A lone cysteine sits among the charged side chains of a long helix in our target, the RNA polymerase subunit sigma-70 from Clostridium. That helix formed most of the site for a 92-residue minibinder, which met it with its first and third helices.

The target sequence was: MGEIKNKFELYRERKCKIANKKIEIESLILSGIKQNDSRIESLRLEIIELENENKRIDNILTLLPEKEYKVVKLVLIDGKDKKKVAGEIDRTERQINRILNNAAKKIIL

The binder started as: MSKKERKRQIKRMAKKLKEGLELMRKIAGNDDNEELKDIAKGVMGDDSLDEDTLDDQYKKLIKVYRFIRKRNRVLFKKIEKKRKKKKKKKKS

Co-folded model of the target and the binder:
């Protein structure tokens, strides 16, 4: 469970970095910088690299059963508290932990 | 850049700022959520942009972007420091 939490911490961080770089590109364009400027191209390449690092997790997420995906998204991607998620989807914390453990076996392999 | 193209760029930047703010709320913790919500509301209105107010909207978006960049820099420094600490602990 600790290893999967680390993987999703990095996944969330990379998504945030991607978002920041996309905003920076838009800011540069609005300031009058041309689309082919080396700063913008460098940012685009950094985004692609970060997206590629997230690609394995993205692919696994598309293969999860709906029940597992919903819990993984709420807890590991959105970072919501397990107790709150349990109430939101009408399950116990023990059921949430079981679902996460099942999904973790698929993600780690 | 034409006024139509500038309007489209401002809308695109506003959308990306909204997405970035949402991601930052999920990572950053509770102290920043209310302030970030207020900022998002001021920037992310669903109303069409008036071409006569584009410069005002641009200045508002840049102000929000600078704020986000500053907060993200602090957040990412914290995260990297924590990760280096974990690496040292695991190796020793």
């Amino acid at each position: 469970m600790g290893e999967i939490k680390n993987k999703f911490e990095l996944y969330r961080e990379r998504k945030c970095k991607i978002a920041n770089k996309k905003i920076e590109i838009e800011s540069l364009i609005l300031s009058g910088i041309k689309q082919n400027d080396s700063r913008i191209e460098s940012l685009r390449l950094e985004i692609i690299e970060l997206e590629n690092e997230n690609k394995r997790i993205d692919n696994i997420l598309t293969l999860l059963p709906e029940k597992e995906y919903k819990v993984v998204k709420l807890v590991l991607i959105d970072g919501k508290d397990k107790k709150k998620v349990a109430g939101e989807i009408d399950r116990t914390e023990r059921q949430i932990n079981r679902i996460l453990n099942n999904a973790a076996k698929k993600i780690i392999l | 850049m034409s006024k139509k193209e500038r309007k489209r760029q401002i809308k695109r930047m506003a959308k990306k700022l909204k997405e970035g703010l949402e991601l930052m709320r999920k990572i950053a913790g509770n102290d920043d959520n209310e302030e970030l919500k207020d900022i998002a509301k001021g920037v992310m209105g669903d109303d069409s942009l008036d071409e006569d107010t584009l410069d005002d909207q641009y200045k508002k978006l840049i102000k929000v972007y600078r704020f986000i960049r500053k907060r993200n820099r602090v957040l990412f420094k914290k995260i990297e420091k924590k990760r280096k600490k974990k690496k040292k602990k695991k190796k020793s």

Every structure and every verdict on binding here came from computation, with no experiment behind it. Each variant was built on the best design so far, which we will call the baseline, and compared with it.

We began with Gly20Glu, Ile27Val and Phe76Tyr together. The binder's Gly20 grazed the target's Ala19, Ile27 lay against the target's Arg12 and Cys16, and Phe76 covered its Glu13, Cys16 and Lys17. With these replacements, binding was predicted to be far poorer. No reliable bound arrangement emerged, and the blame could not be assigned to any one change.

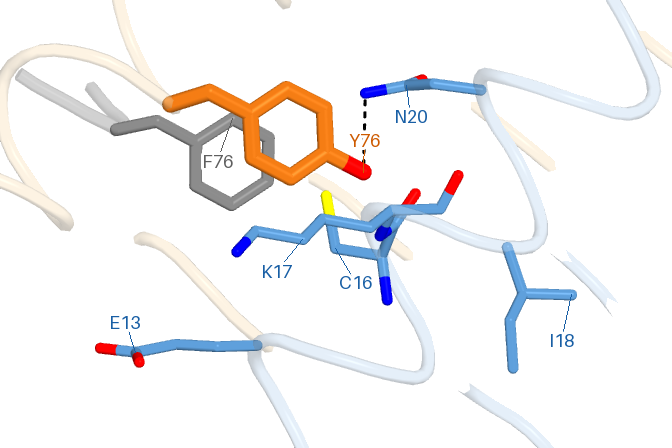
Phe76Tyr near the target's Glu13, Cys16, Lys17 and Asn20, with the old side chain gray, the new one orange and target residues blue. These views use one predicted model apiece and draw its polar contacts as dashes; the text follows the consensus of the predictions, so the two can differ.

Next came Ile79Ala, in the third helix, where isoleucine rested on the target's Glu13. This seemed to help predicted binding, and it became the baseline. Alanine only brushed Glu13, while the binder's Arg83 gained contact with the target's Asn6 and a salt bridge to Glu9. The binder's Gln9 let go of the target's Ile29. Removing a branched side chain may have given the arginine room to settle.

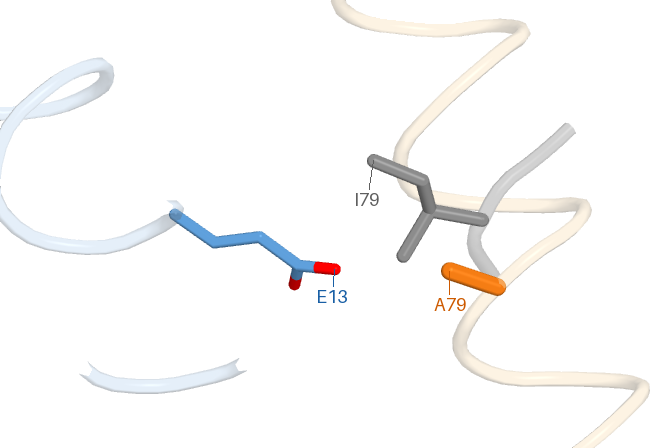
Ile79Ala beside the target's Glu13.

Phe76Tyr was then made alone, adding a hydroxyl to the ring over the target's Glu13, Cys16 and Lys17. In silico, affinity declined sharply relative to the baseline. Without a dependable model of the complex, we could only infer that this particular design accommodated the hydroxyl poorly.

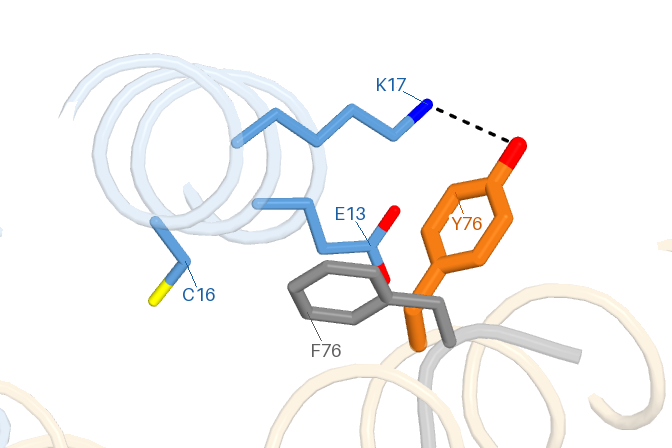
Phe76Tyr with the target's Glu13, Cys16 and Lys17.

Arg83Lys replaced the arginine that touched the target's Asn6 and Leu10 and paired with its Glu9 and Glu13. Under this replacement, expected affinity went far down. The lysine kept none of those contacts and sat near the target's like-charged Lys17. The binder's Arg6 and Lys26 also lost interactions with the target's Leu30 and Asp78. Charge alone was apparently insufficient, perhaps because arginine's broad guanidinium group can span neighboring carboxylates.

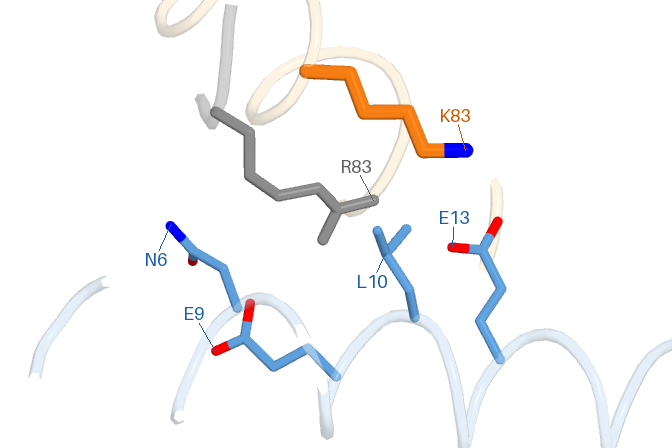
Arg83Lys with the target's Asn6, Glu9, Leu10 and Glu13.

In the first helix, Ile10Glu changed a residue in light contact with the target's Leu30. This variant was modelled to bind much more loosely, with no trustworthy placement on the target. A carboxylate may have been unwelcome beside leucine, or may have disturbed the binder's own core.

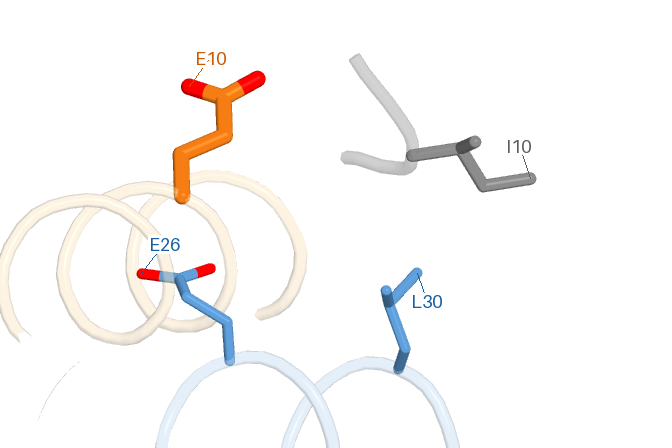
Ile10Glu, laid onto the earlier design's pose, with the target's Glu26 and Leu30.

Phe76Gln exchanged the ring over the target's Glu13, Cys16 and Lys17 for a flexible amide. With it, predicted binding was far poorer, and the complex could not be modelled with confidence. Glutamine presumably lacked the flat surface needed to cover the cysteine and the carbon stems of its charged neighbors.

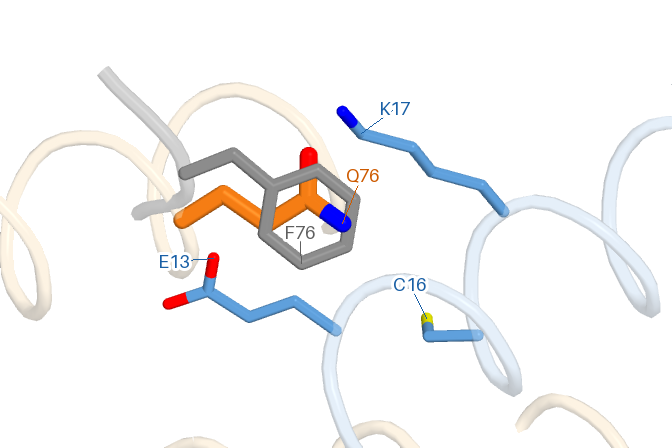
Phe76Gln with the target's Glu13, Cys16 and Lys17.

Leu17Phe, Met24Phe and Ile62Gln came as a set. Leu17 leaned on the target's Ile23, while Met24 and Ile62 only skimmed its Cys16 and Ser27, respectively. The set seemed to hurt computed binding badly, leaving no credible complex. Crowding by the new rings and a polar group in a hydrophobic position were both plausible causes.

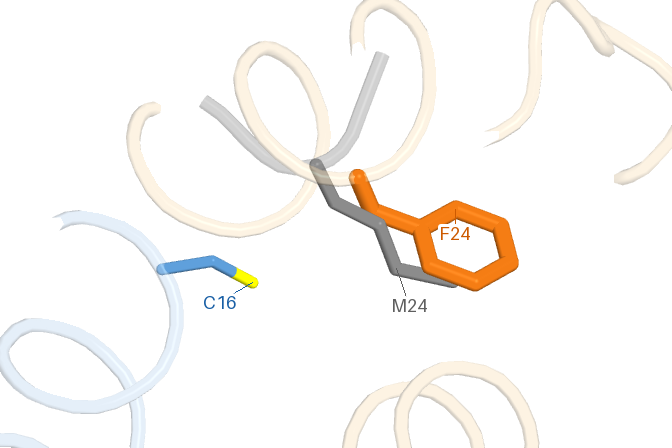
Met24Phe beside the target's Cys16.

Arg69Phe altered a third-helix residue that formed a salt bridge with the target's Glu24. In silico, affinity fell far below the baseline, and no convincing bound structure was found. Phenylalanine cannot pair with a carboxylate, so that loss may have mattered, though the ring's bulk could also have interfered.

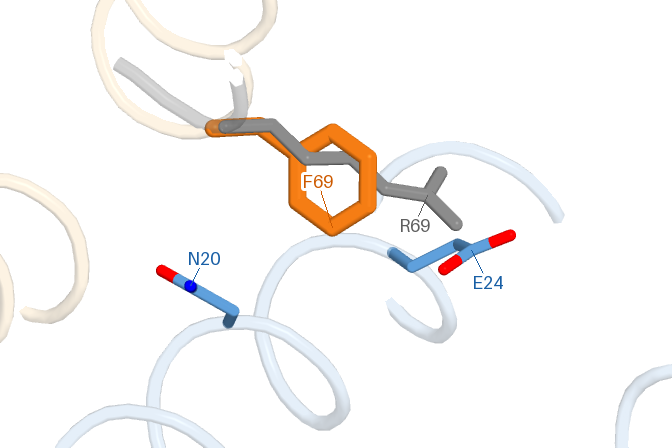
Arg69Phe with the target's Asn20 and Glu24.

Leu23Ala shortened a first-helix side chain that lay against the target's Lys15 and Cys16. Predicted affinity went up, and this became the baseline. Alanine still touched Cys16. The binder's Gln9 and Lys16 gained contact with the target's Ile29 and Ile23, and its Lys26 made a backbone hydrogen bond with the target's Arg12, although the binder's Tyr65 lost a hydrogen bond to the target's Glu24. The smaller residue probably let the helices sit closer.

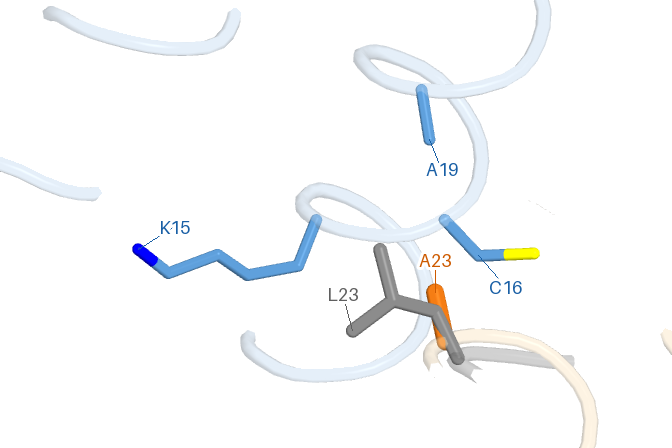
Leu23Ala with the target's Lys15, Cys16 and Ala19.

Leu17Ile, Ile27Leu and Tyr58Phe were made together. Leu17 met the target's Ile23, Ile27 its Arg12, Glu13 and Cys16, and Tyr58 its Leu30. This variant was expected to bind more tightly, and all three replacements were carried forward. Each new residue kept its predecessor's partners. Elsewhere, the binder's Ile10 and Ala23 settled against the target's Leu30 and Lys15, and its Tyr65 hydrogen-bonded to the backbone of the target's Asn20. The binder's Lys16 and Tyr65 lost touch with the target's Glu26 and Ser27. A subtly better fit was the likely reason, but no single replacement could take the credit.

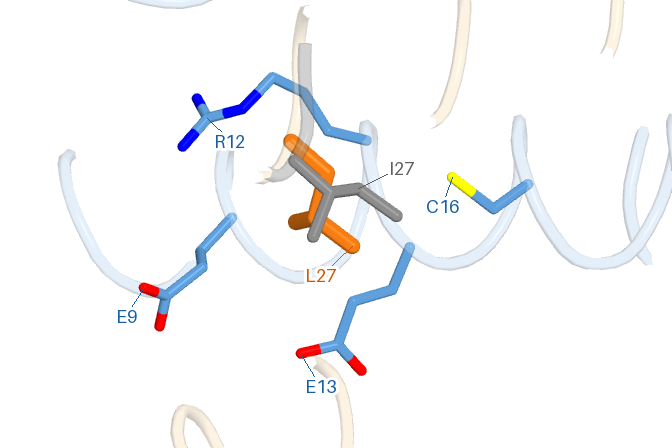
Ile27Leu with the target's Glu9, Arg12, Glu13 and Cys16.

Gln9Arg lengthened a side chain resting on the target's Ile29 and Leu30. With this replacement, binding was predicted to be comparable, so the baseline stood. Arginine kept those contacts and added a salt bridge to the target's Glu26. The binder's Arg12 already paired with that glutamate, which may explain why another partner added little.

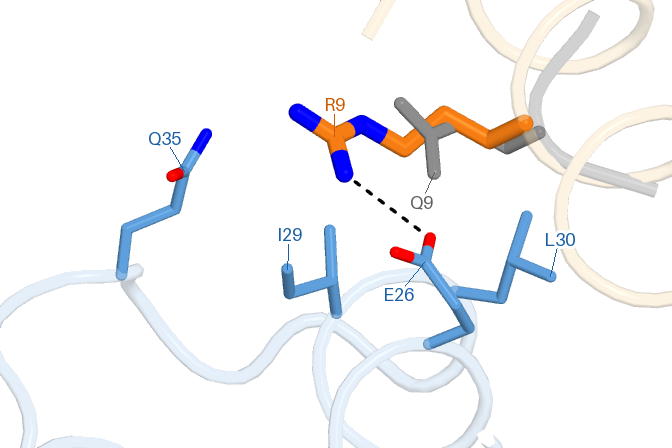
Gln9Arg with the target's Glu26, Ile29, Leu30 and Gln35.

Phe76Tyr returned on the current baseline, where the ring still covered the target's Glu13, Cys16 and Lys17. This time it seemed not to matter for predicted binding, and phenylalanine stayed. Tyrosine kept the same partners and hydrogen-bonded to the backbone of Lys17, while the binder's Ala23 lost the target's Lys15. The intervening replacements may have made the interface more forgiving, so a verdict from one background need not hold in another.

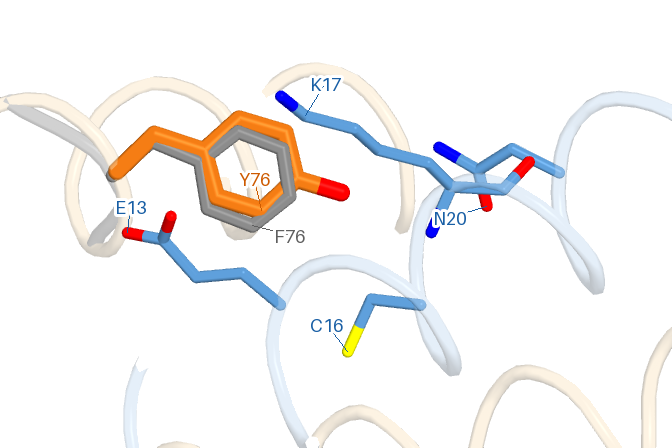
Phe76Tyr with the target's Glu13, Cys16, Lys17 and Asn20.

Lys26Ala trimmed a residue that touched the target's Asp78, formed a salt bridge with it, and made a backbone hydrogen bond with the target's Arg12. In silico, affinity was on par with the baseline, which was retained. Alanine preserved everything but the salt bridge, suggesting that this ion pair contributed little.

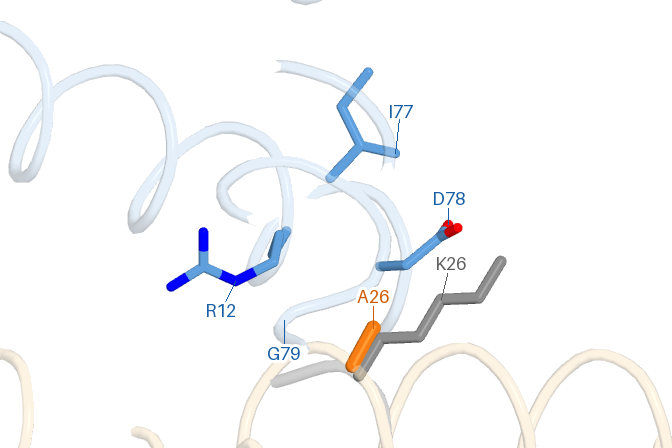
Lys26Ala with the target's Arg12, Ile77, Asp78 and Gly79.

Phe58Ala, Phe76Arg and Arg83Lys were then combined. Phe58 touched the target's Leu30, Phe76 its Glu13, Cys16 and Lys17, and Arg83 its Asn6, Glu9, Leu10 and Glu13. Under these replacements, computed affinity went down. Ala58 still reached Leu30, but neither Arg76 nor Lys83 held a lasting contact, and the binder's Ile10, Ala23 and Tyr65 each lost an interaction. That fitted the earlier signs favoring a ring at 76 and arginine at 83, without separating the effects.

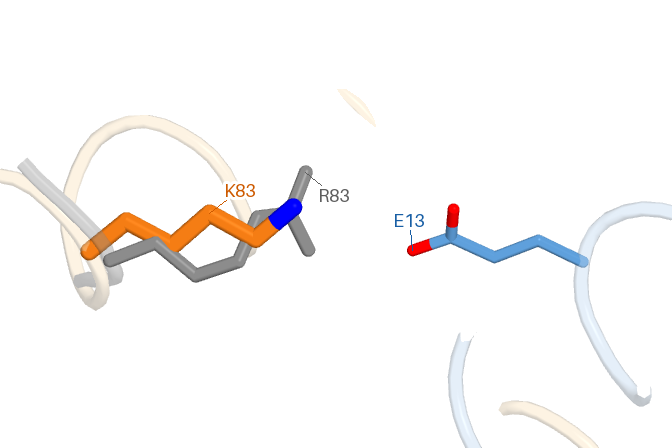
Arg83Lys beside the target's Glu13, with the old binder laid onto the new pose.

Lys82Arg changed a residue that sat close to the like-charged Lys5 of the target. The variant was modelled to bind just like the baseline and was not adopted. Arginine formed a salt bridge with the target's Glu9, but the binder's Arg83 already engaged that residue, perhaps leaving little to gain.

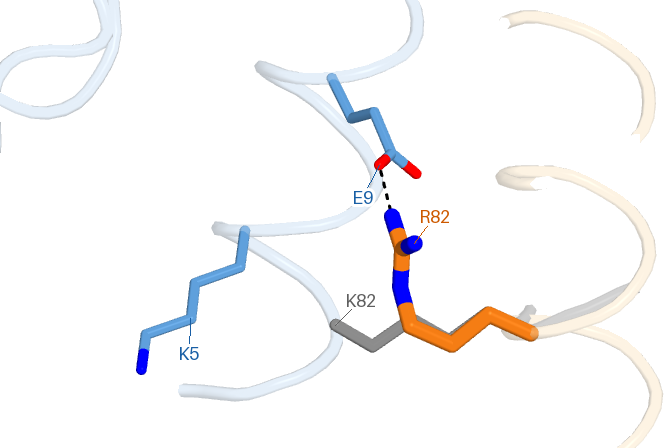
Lys82Arg with the target's Lys5 and Glu9.

Arg6Thr shortened a side chain that lay along the target's Leu30 and hydrogen-bonded to its backbone. With threonine there, expected binding was comparable, and the baseline was unchanged. Threonine only grazed Leu30, while the binder's Met1 picked up the target's Ile29. The hydrogen bond at this edge of the site was apparently dispensable.

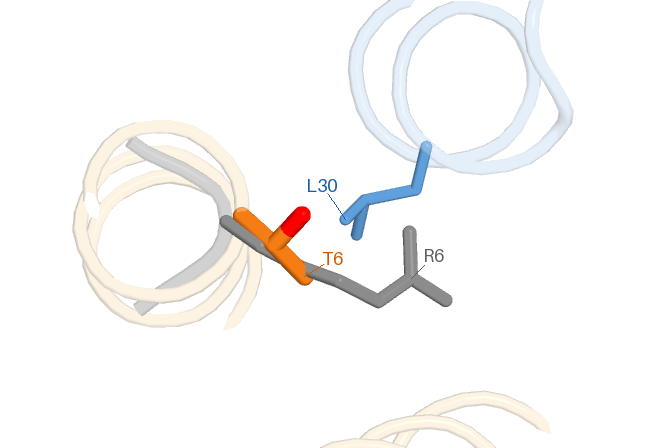
Arg6Thr beside the target's Leu30.

Arg25Ser replaced a residue in faint contact with the target's Asp78. It seemed to make no difference to predicted binding and was not kept. Serine had no persistent partner on the target, and there had probably been little to lose.

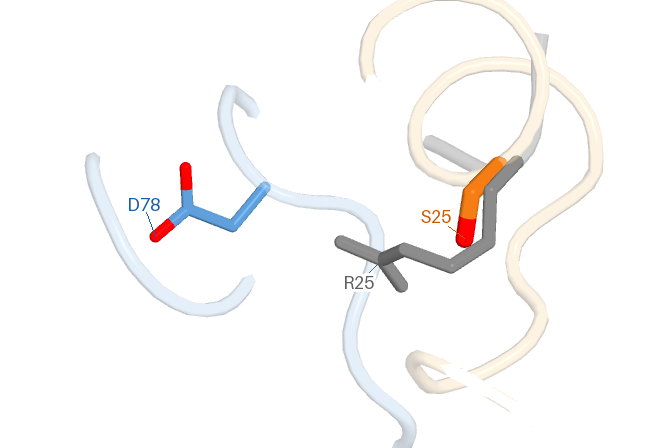
Arg25Ser beside the target's Asp78.

The best design overall therefore carried Leu17Ile, Leu23Ala, Ile27Leu, Tyr58Phe and Ile79Ala. It was predicted to bind far better than the starting design, with a confidently modelled interface.

Its sequence was: MSKKERKRQIKRMAKKIKEGLEAMRKLAGNDDNEELKDIAKGVMGDDSLDEDTLDDQFKKLIKVYRFIRKRNRVLFKKAEKKRKKKKKKKKS

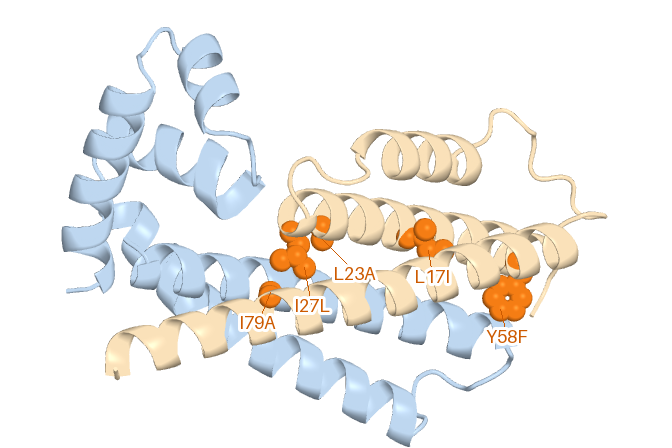
The final complex, with the target pale blue, the binder pale orange and side chains that differ from the start as orange spheres.

So what did this target want from a binder? Around its Cys16, the predictions favored an aromatic ring at binder position 76, most dependably phenylalanine, and a small alanine at 23. Farther along, they favored arginine at 83 to engage the target's Glu9 and Glu13, with alanine at 79 apparently making room. Leucine at 27, isoleucine at 17 and phenylalanine at 58 were favored as a group, covering the target's Cys16, Ile23 and Leu30, respectively. Isoleucine at 10 and arginine at 69 looked worth keeping. The binder's Met13, Tyr65 and Asn72 also contacted the target but were never varied.

Changing peripheral charges at binder positions 6, 9, 25, 26 and 82 made little predicted difference. What the predictions argued against was glutamate at 10, phenylalanine at 69, lysine at 83, restoring the bulkier residues at 23 and 79, and giving up the ring at 76.